# Side-chain swaps in a nanobody against an Asp23/Gls24 family protein

The target was an Asp23/Gls24 family envelope stress response protein from Intrasporangiaceae.

Target sequence: MFPSAGSDSADTLVVREWVLVGQLREVVVGIAGVTPTQIVVGLDANQCVSARVHITATYGAVLADAAGTVRDAVGATLVDLLGSDALPEDGVPVDVVIDDITP

Starting nanobody, numbered sequentially along the chain: EVQLVESGGGTVQPGGSLRLSCEVSGTFAIILATGWDRQAPGKQRELVATIFRGGKTIYADSVKGRFAISRDKDKNTVYLEMNNLKPEDTAVYYCDVLYIGFATGILTGSWGQGTQVTVSS

Structure prediction before any mutation:
């Protein structure tokens, strides 16, 4: 649902942030064995753009492989969307959190 | 603080074209994404187009193939070329930006006051 807001953004979701998170969510949705539950984009301790991706994994999935695939895909997407010159030399920090395992 | 100045709106006949401009000025570390939204009378505000810092663009289905978003990095200006305009495109068009504040280091959004586009026969 599109966030509704006046000219004041104090109580509203930032529209372009919602679009950015949506692009990341679409990438994660395309990965077998996982379902994205929450994606947060922000700055890490080094003031670099970072993401935390929460997923639910399907029972029987190899969790380390799933988390690595999600991390790599989200990181590559952020480089593509934001440009490598706006990101750290050693890649975008992406943390993957597995909140649940479903049948 | 970031300021956005929209311009280029006006009244055109169906099938006509307009070019909207959005100049982003003020103090920021980096702009991550810019885009256009619109709101027609009695309707909810809707996404029109987005351009990310890396150059990727996204369009609403209703404008795809007719509108083109672009940017001039040197001027921090974003454009919306609107072609084959239809009465349904009549709305106030708003530019907004996602950026990192220079002093704050925080992801922040801002948007302008809007520019009217009217398509009437």
């Amino acid at each position: 649902m599109f966030p509704s807001a006046g000219s004041d953004s104090a109580d509203t979701l930032v529209v372009r942030e919602w679009v950015l998170v949506g692009q990341l969510r679409e990438v994660v949705v395309g990965i077998a064995g996982v379902t994205p539950t929450q994606i947060v984009v922000g700055l890490d301790a080094n003031q670099c753009v970072s993401a935390r991706v929460h997923i639910t994994a399907t029972y029987g999935a190899v969790l380390a492989d799933a988390a690595g695939t999600v991390r790599d895909a989200v990181g590559a997407t952020l480089v593509d969307l934001l440009g490598s010159d706006a990101l750290p030399e050693d890649g975008v920090p992406v943390d993957v959190v597995i909140d649940d395992i479903t049948p | 603080e970031v300021q956005l100045v929209e311009s280029g709106g006006g009244t055109v006949q169906p099938g006509g074209s307009l070019r909207l401009s959005c100049e982003v000025s003020g103090t920021f570390a980096i702009i991550l994404a810019t885009g256009w939204d619109r709101q027609a009378p009695g309707k909810q505000r809707e996404l029109v187009a987005t351009i990310f810092r890396g150059g990727k663009t996204i369009y609403a289905d209703s404008v795809k193939g007719r509108f083109a978003i672009s940017r001039d990095k040197d001027k921090n200006t974003v454009y919306l070329e609107m072609n084959n305009l239809k009465p349904e495109d009549t709305a106030v068009y708003y530019c907004d930006v996602l950026y990192i504040g220079f002093a704050t280091g925080i992801l922040t959004g801002s948007w302008g006051q809007g520019t009217q586009v009217t398509v009437s026969s």

All structures and outcomes here were computational predictions, and none was confirmed by experiment.

## Trial 1: G109->D

G109->D in CDR3 left predicted binding about the same. Glycine had only grazed the target's S9 and V14, whereas aspartate packed on V14 and hydrogen-bonded to the backbone of R16. The added contacts brought no net benefit, so the starting design remained the parent sequence.

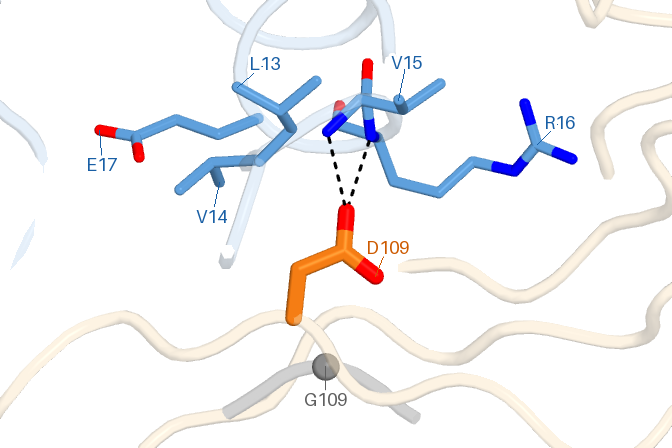
G109->D beside target residues L13 to E17, with the old side chain gray, the new one orange and the target blue. Throughout, dashed lines are the polar contacts of just the one model drawn; the text goes by what most predictions agree on, which may be fewer bonds.

## Trial 2: F52->Y

With F52->Y in CDR2, the design underperformed in silico. Phenylalanine had packed against the target's V19, L20, Q23 and L81. Tyrosine added a hydrogen bond to Q23 but lost V19, and the binder's T50, A49 and D96 also gave up contacts with V19 or R16. The hydroxyl probably fitted poorly in this largely hydrophobic patch, and F52 stayed.

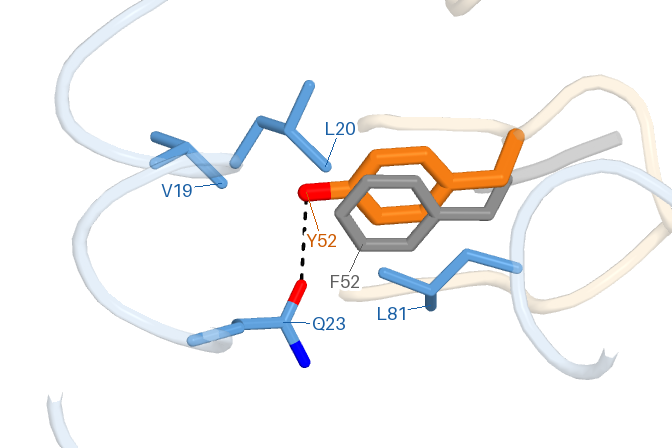
F52->Y with target V19, L20, Q23 and L81.

## Trial 3: A33->V

The CDR1 swap A33->V made no appreciable difference in silico. Valine's extra bulk turned a marginal contact with the target's R16 into packing, but that was apparently worth little, and alanine was retained.

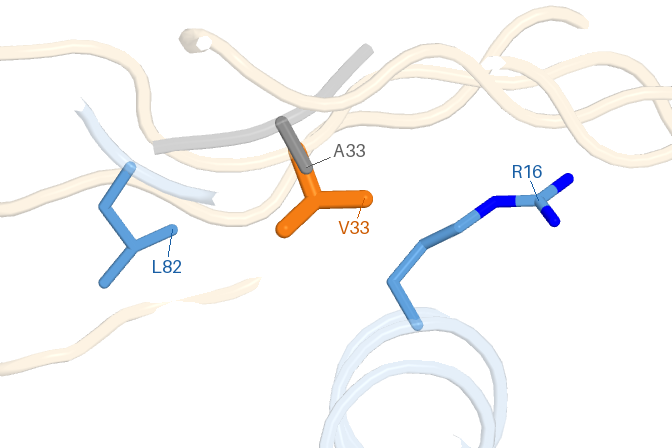
A33->V near target R16 and L82.

## Trial 4: G109->N

G109->N in CDR3 performed on a par with the parent sequence in silico. Where glycine had made only faint contact, asparagine packed on the target's R16 and hydrogen-bonded to the backbone of R16 and E17. As with aspartate, the new bonds may merely have replaced bonds to water. Glycine stayed.

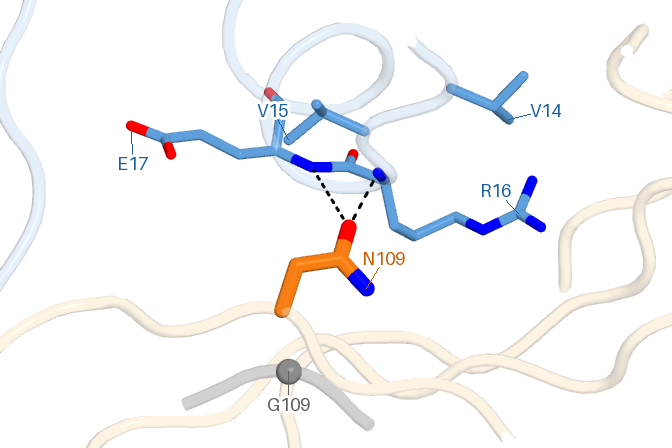
G109->N alongside target V14 to E17.

## Trial 5: K56->H

Predicted binding held steady with K56->H in CDR2. Lysine had hydrogen-bonded to the target's Q23 and packed on L81. Histidine kept L81 and turned to D80, packing on it and bonding to its side chain and backbone, while the binder's R53 lost its backbone bond to L81. Gains and losses seemed to cancel, and K56 remained.

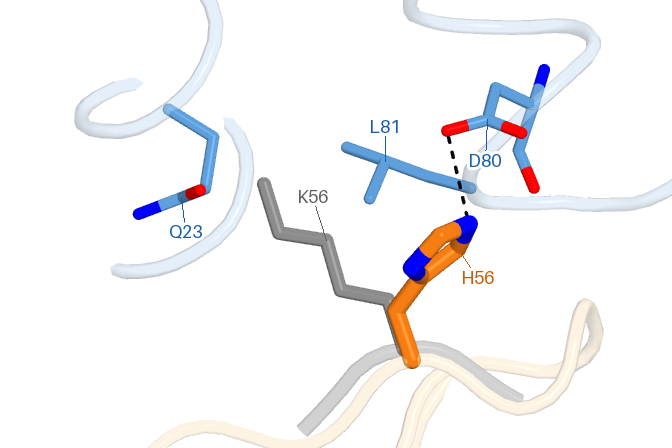
K56->H with target Q23, D80 and L81.

## Trial 6: I106->E

I106->E in CDR3 was predicted to strengthen binding. Both side chains only brushed the target's L43, and elsewhere the binder's L32 and R53 lost packing on L82 and A86, respectively. The contacts did not explain the gain, although glutamate generally suits a water-exposed position better than isoleucine. This design became the parent sequence.

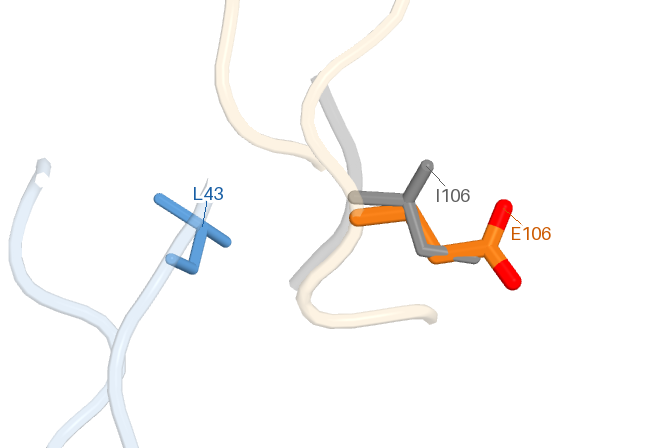
I106->E near target L43.

## Trial 7: L98->E

The design carrying L98->E in CDR3 outperformed the parent sequence in silico. Leucine had rested on the target's R16 and E17. Glutamate instead packed on W18 and V19 and hydrogen-bonded to the backbone of V19 and L20. Backbone NH groups near the start of a helix often lack partners, so the carboxylate plausibly capped them.

The binder also shifted on the target. Its L32 gained packing on L20 and L82, and its I100 on G42, while its I30, A33 and R45 lost contact with A86, R16 and F2, respectively. The benefit may have reflected this whole rearrangement. E98 was carried forward.

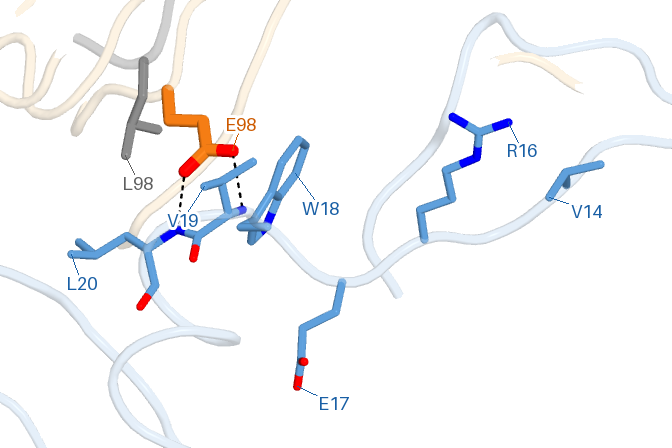
L98->E with target V14 and R16 to L20.

## Trial 8: T50->L and G54->M

Together, T50->L and G54->M in CDR2 had no clear effect on predicted binding. Leucine packed on the target's V19 as threonine had. Methionine preserved glycine's backbone bond to L81 and spread over the target's D80 to G83. The added hydrophobic contact gave the pair no advantage, and neither swap was kept.

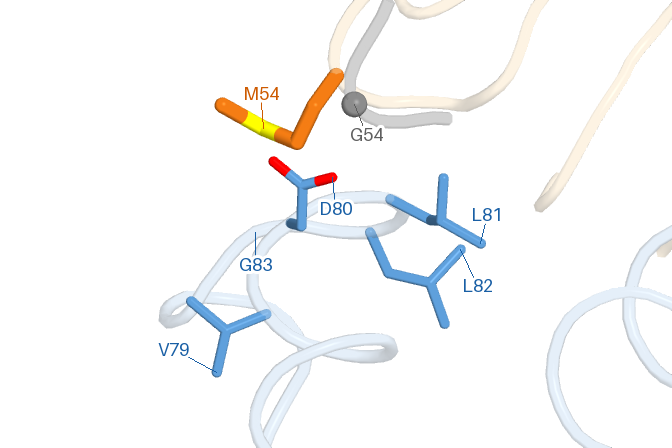
G54->M beside target V79 to G83.

## Trial 9: I100->F

I100->F in CDR3 roughly matched the parent sequence in silico. Isoleucine had packed on G42 and L43 in a target strand, and the larger ring reached V41 as well. However, the binder's L107 lost its packing and backbone bond to V41, so the ring may simply have displaced a neighbor. I100 stayed.

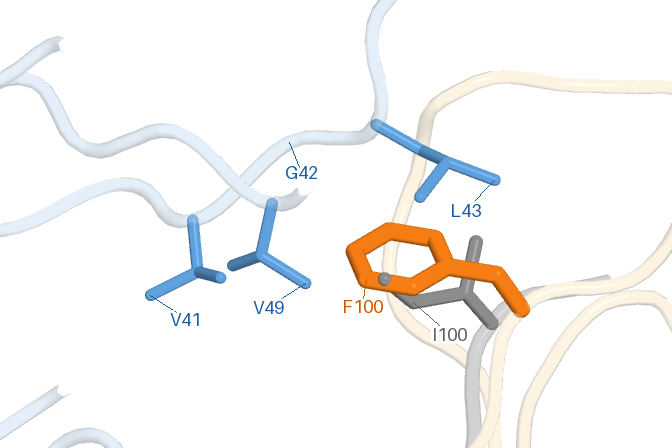
I100->F with target V41, G42, L43 and V49.

## Trial 10: L107->M

Predicted binding was essentially unchanged by L107->M in CDR3. Methionine reproduced leucine's packing on the target's W18 and V41 and its backbone bond to V41, and also reached L20. Either nonpolar side chain appeared adequate here, and leucine was retained.

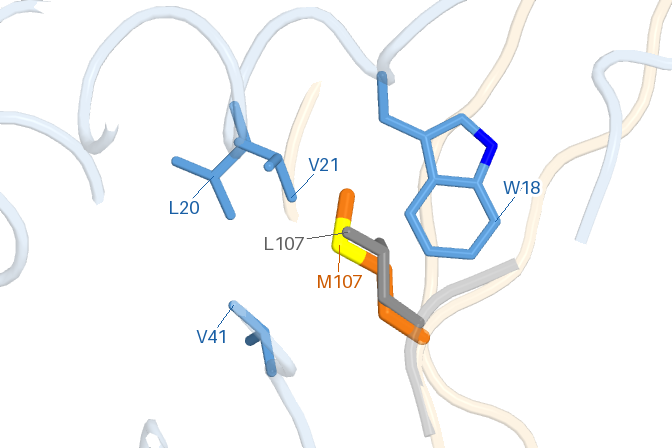
L107->M among target W18, L20, V21 and V41.

## Trial 11: D96->R and G105->Q

The CDR3 pair D96->R and G105->Q was predicted to strengthen binding. D96, which formed a salt bridge with the target's R16 in the starting design, no longer had a stable partner. Arginine packed on the target's W18, a pairing that can allow a cation–π interaction. Glutamine kept glycine's backbone bond to L43.

Elsewhere, the binder's L47, E106 and L107 gained packing on V19, V40 and L20, respectively. Neither swap could be credited alone, and both entered the parent sequence.

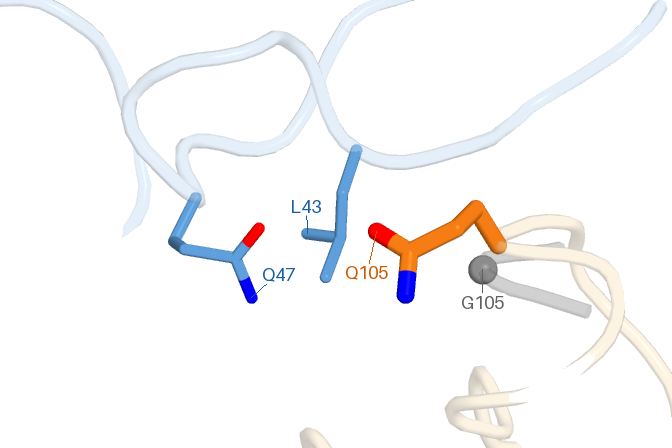
G105->Q near target L43 and Q47.

## Trial 12: T108->S

T108->S in CDR3 was neutral in silico. Threonine and serine each sat at the fringe of the target's W18, so the missing methyl group probably had little to contribute. T108 stayed.

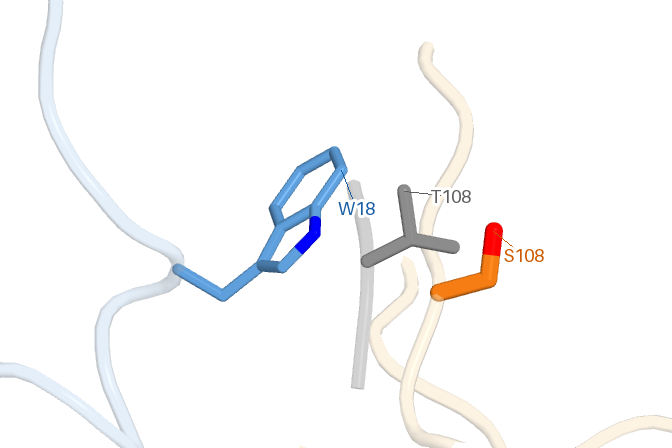
T108->S near target W18.

## Trial 13: F52->H

F52->H in CDR2 was predicted to weaken binding sharply. Histidine held on to the target's L81 but lost phenylalanine's packing on V19, L20 and Q23. The binder shifted, and its E106 and L107 came away from V40 and L20. The smaller, more polar ring seemed unable to fill the patch between the target's helices, and the swap was dropped.

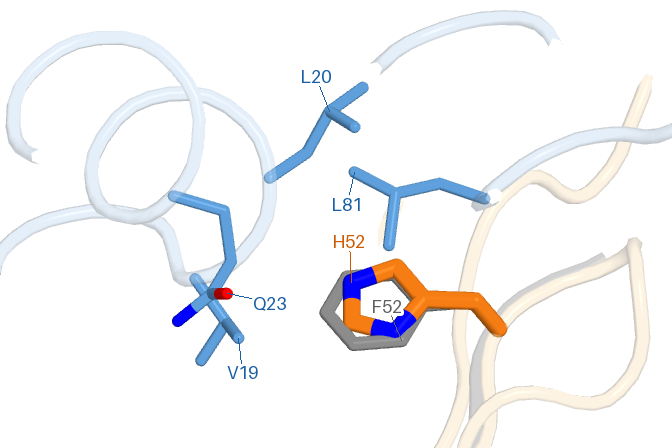
F52->H with target V19, L20, Q23 and L81.

## Trial 14: L32->A

L32->A in CDR1 left predicted binding about where it was. Leucine had packed on the target's L20 and L82, which alanine scarcely reached, and the binder's K56 lost a salt bridge to D80. New packing by the binder's I30 on V49 and Q105 on L43 may have compensated. The parent sequence kept L32.

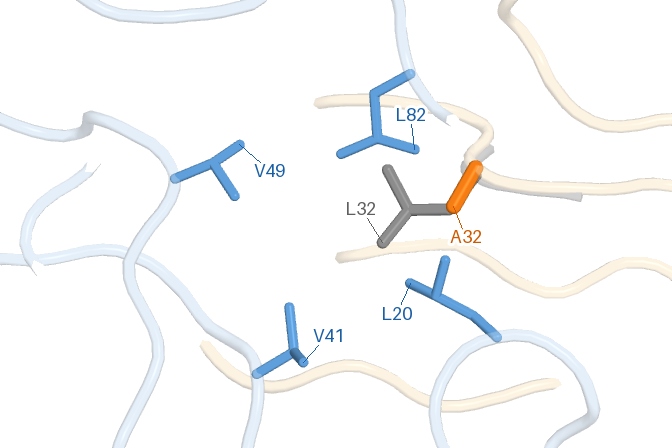
L32->A with target L20, V41, V49 and L82.

## Trial 15: Q105->L

The CDR3 swap Q105->L came out level with the parent sequence in silico. Leucine made the same backbone bond to the target's L43 as glutamine, and glycine before it, suggesting that the main chain supplied this position's contact. Q105 remained.

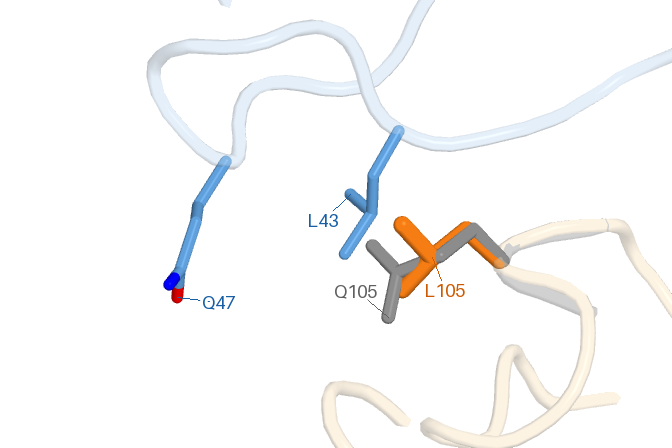
Q105->L near target L43 and Q47.

## Trial 16: E98->D

E98->D in CDR3 underperformed in silico. Aspartate kept the bonds to the target's V19 and L20 backbone and the packing on W18, but no longer packed on V19. The binder's R96 also moved from W18 to V19. Glutamate's extra methylene probably let it make those bonds while preserving the surrounding packing, and E98 stayed.

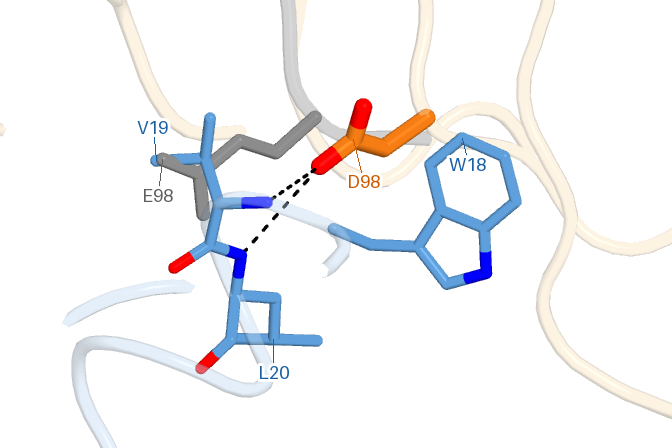
E98->D with target W18, V19 and L20.

## Trial 17: F52->V and T108->I

Combining F52->V in CDR2 with T108->I in CDR3 was predicted to weaken binding greatly. Valine reached the target's L81 but not V19, L20 or Q23, and the binder's K56 lost its packing on L81. Isoleucine, like threonine, only skimmed W18. Given the earlier results at position 52, losing the ring was the likelier cause, though this trial did not isolate it. Both swaps were discarded.

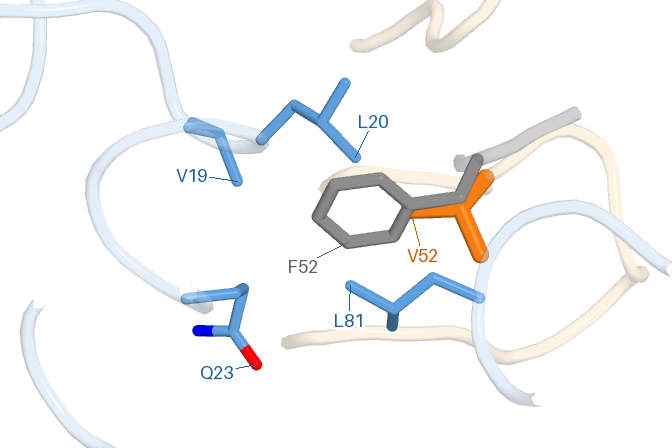
F52->V with target V19, L20, Q23 and L81.

## Trial 18: G55->I and G109->P

With G55->I in CDR2 and G109->P in CDR3, the design underperformed in silico. Position 55 stayed marginal to the target's L81. Proline packed on W18, which glycine had only grazed, but the binder's R96 and W111 lost W18 and its L47 lost V19. Proline may have crowded its neighbors, or either swap may have strained a backbone that needed glycine's flexibility. Neither was kept.

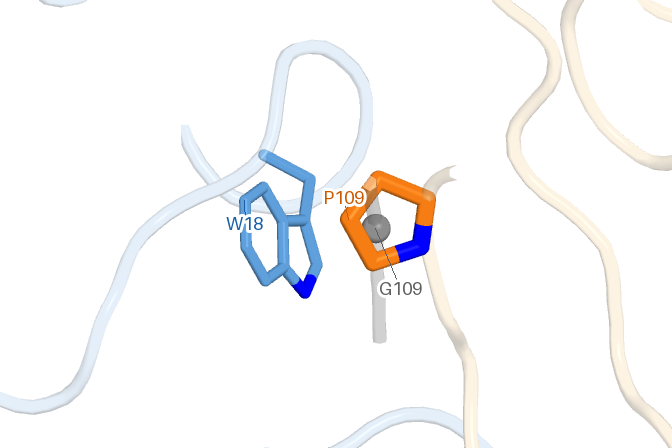
G109->P beside target W18.

## The final design

The best design came from trial 11 and carried D96->R, L98->E, G105->Q and I106->E, all in CDR3. It far outperformed the starting design in silico, and its interface was predicted with confidence.

Final sequence: EVQLVESGGGTVQPGGSLRLSCEVSGTFAIILATGWDRQAPGKQRELVATIFRGGKTIYADSVKGRFAISRDKDKNTVYLEMNNLKPEDTAVYYCRVEYIGFATQELTGSWGQGTQVTVSS

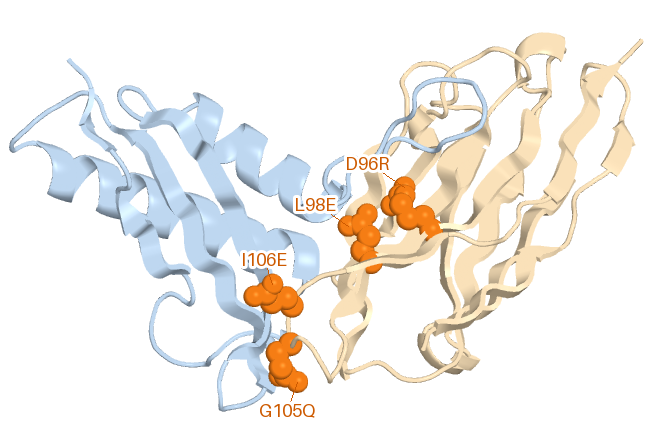
The final complex, with the target pale blue, the binder pale orange and side chains that differ from the start as orange spheres.

## What this target wants from a binder

The predictions favored phenylalanine at binder position 52, spanning the target's V19, L20, Q23 and L81. They also favored glutamate at 98, long enough to pack on W18 and V19 while bonding to the V19 and L20 backbone.

Around these, the preferred model placed the binder's R96, L107 and W111 against the target's W18. CDR3 followed a target strand through backbone bonds from 105 to L43 and from 107 to V41, with nonpolar packing from 100 and 107. Glutamate was favored over isoleucine at 106 for unclear reasons, and R96 was supported only together with Q105. In CDR2, the binder's R53 and K56 formed salt bridges with the target's D85 and D80, although histidine served as well at 56.

The predictions argued against smaller or more polar side chains at 52, aspartate at 98, and the combination of I55 with P109. Extra contacts from positions 33, 54, 100 or 109 were not enough to improve predicted binding.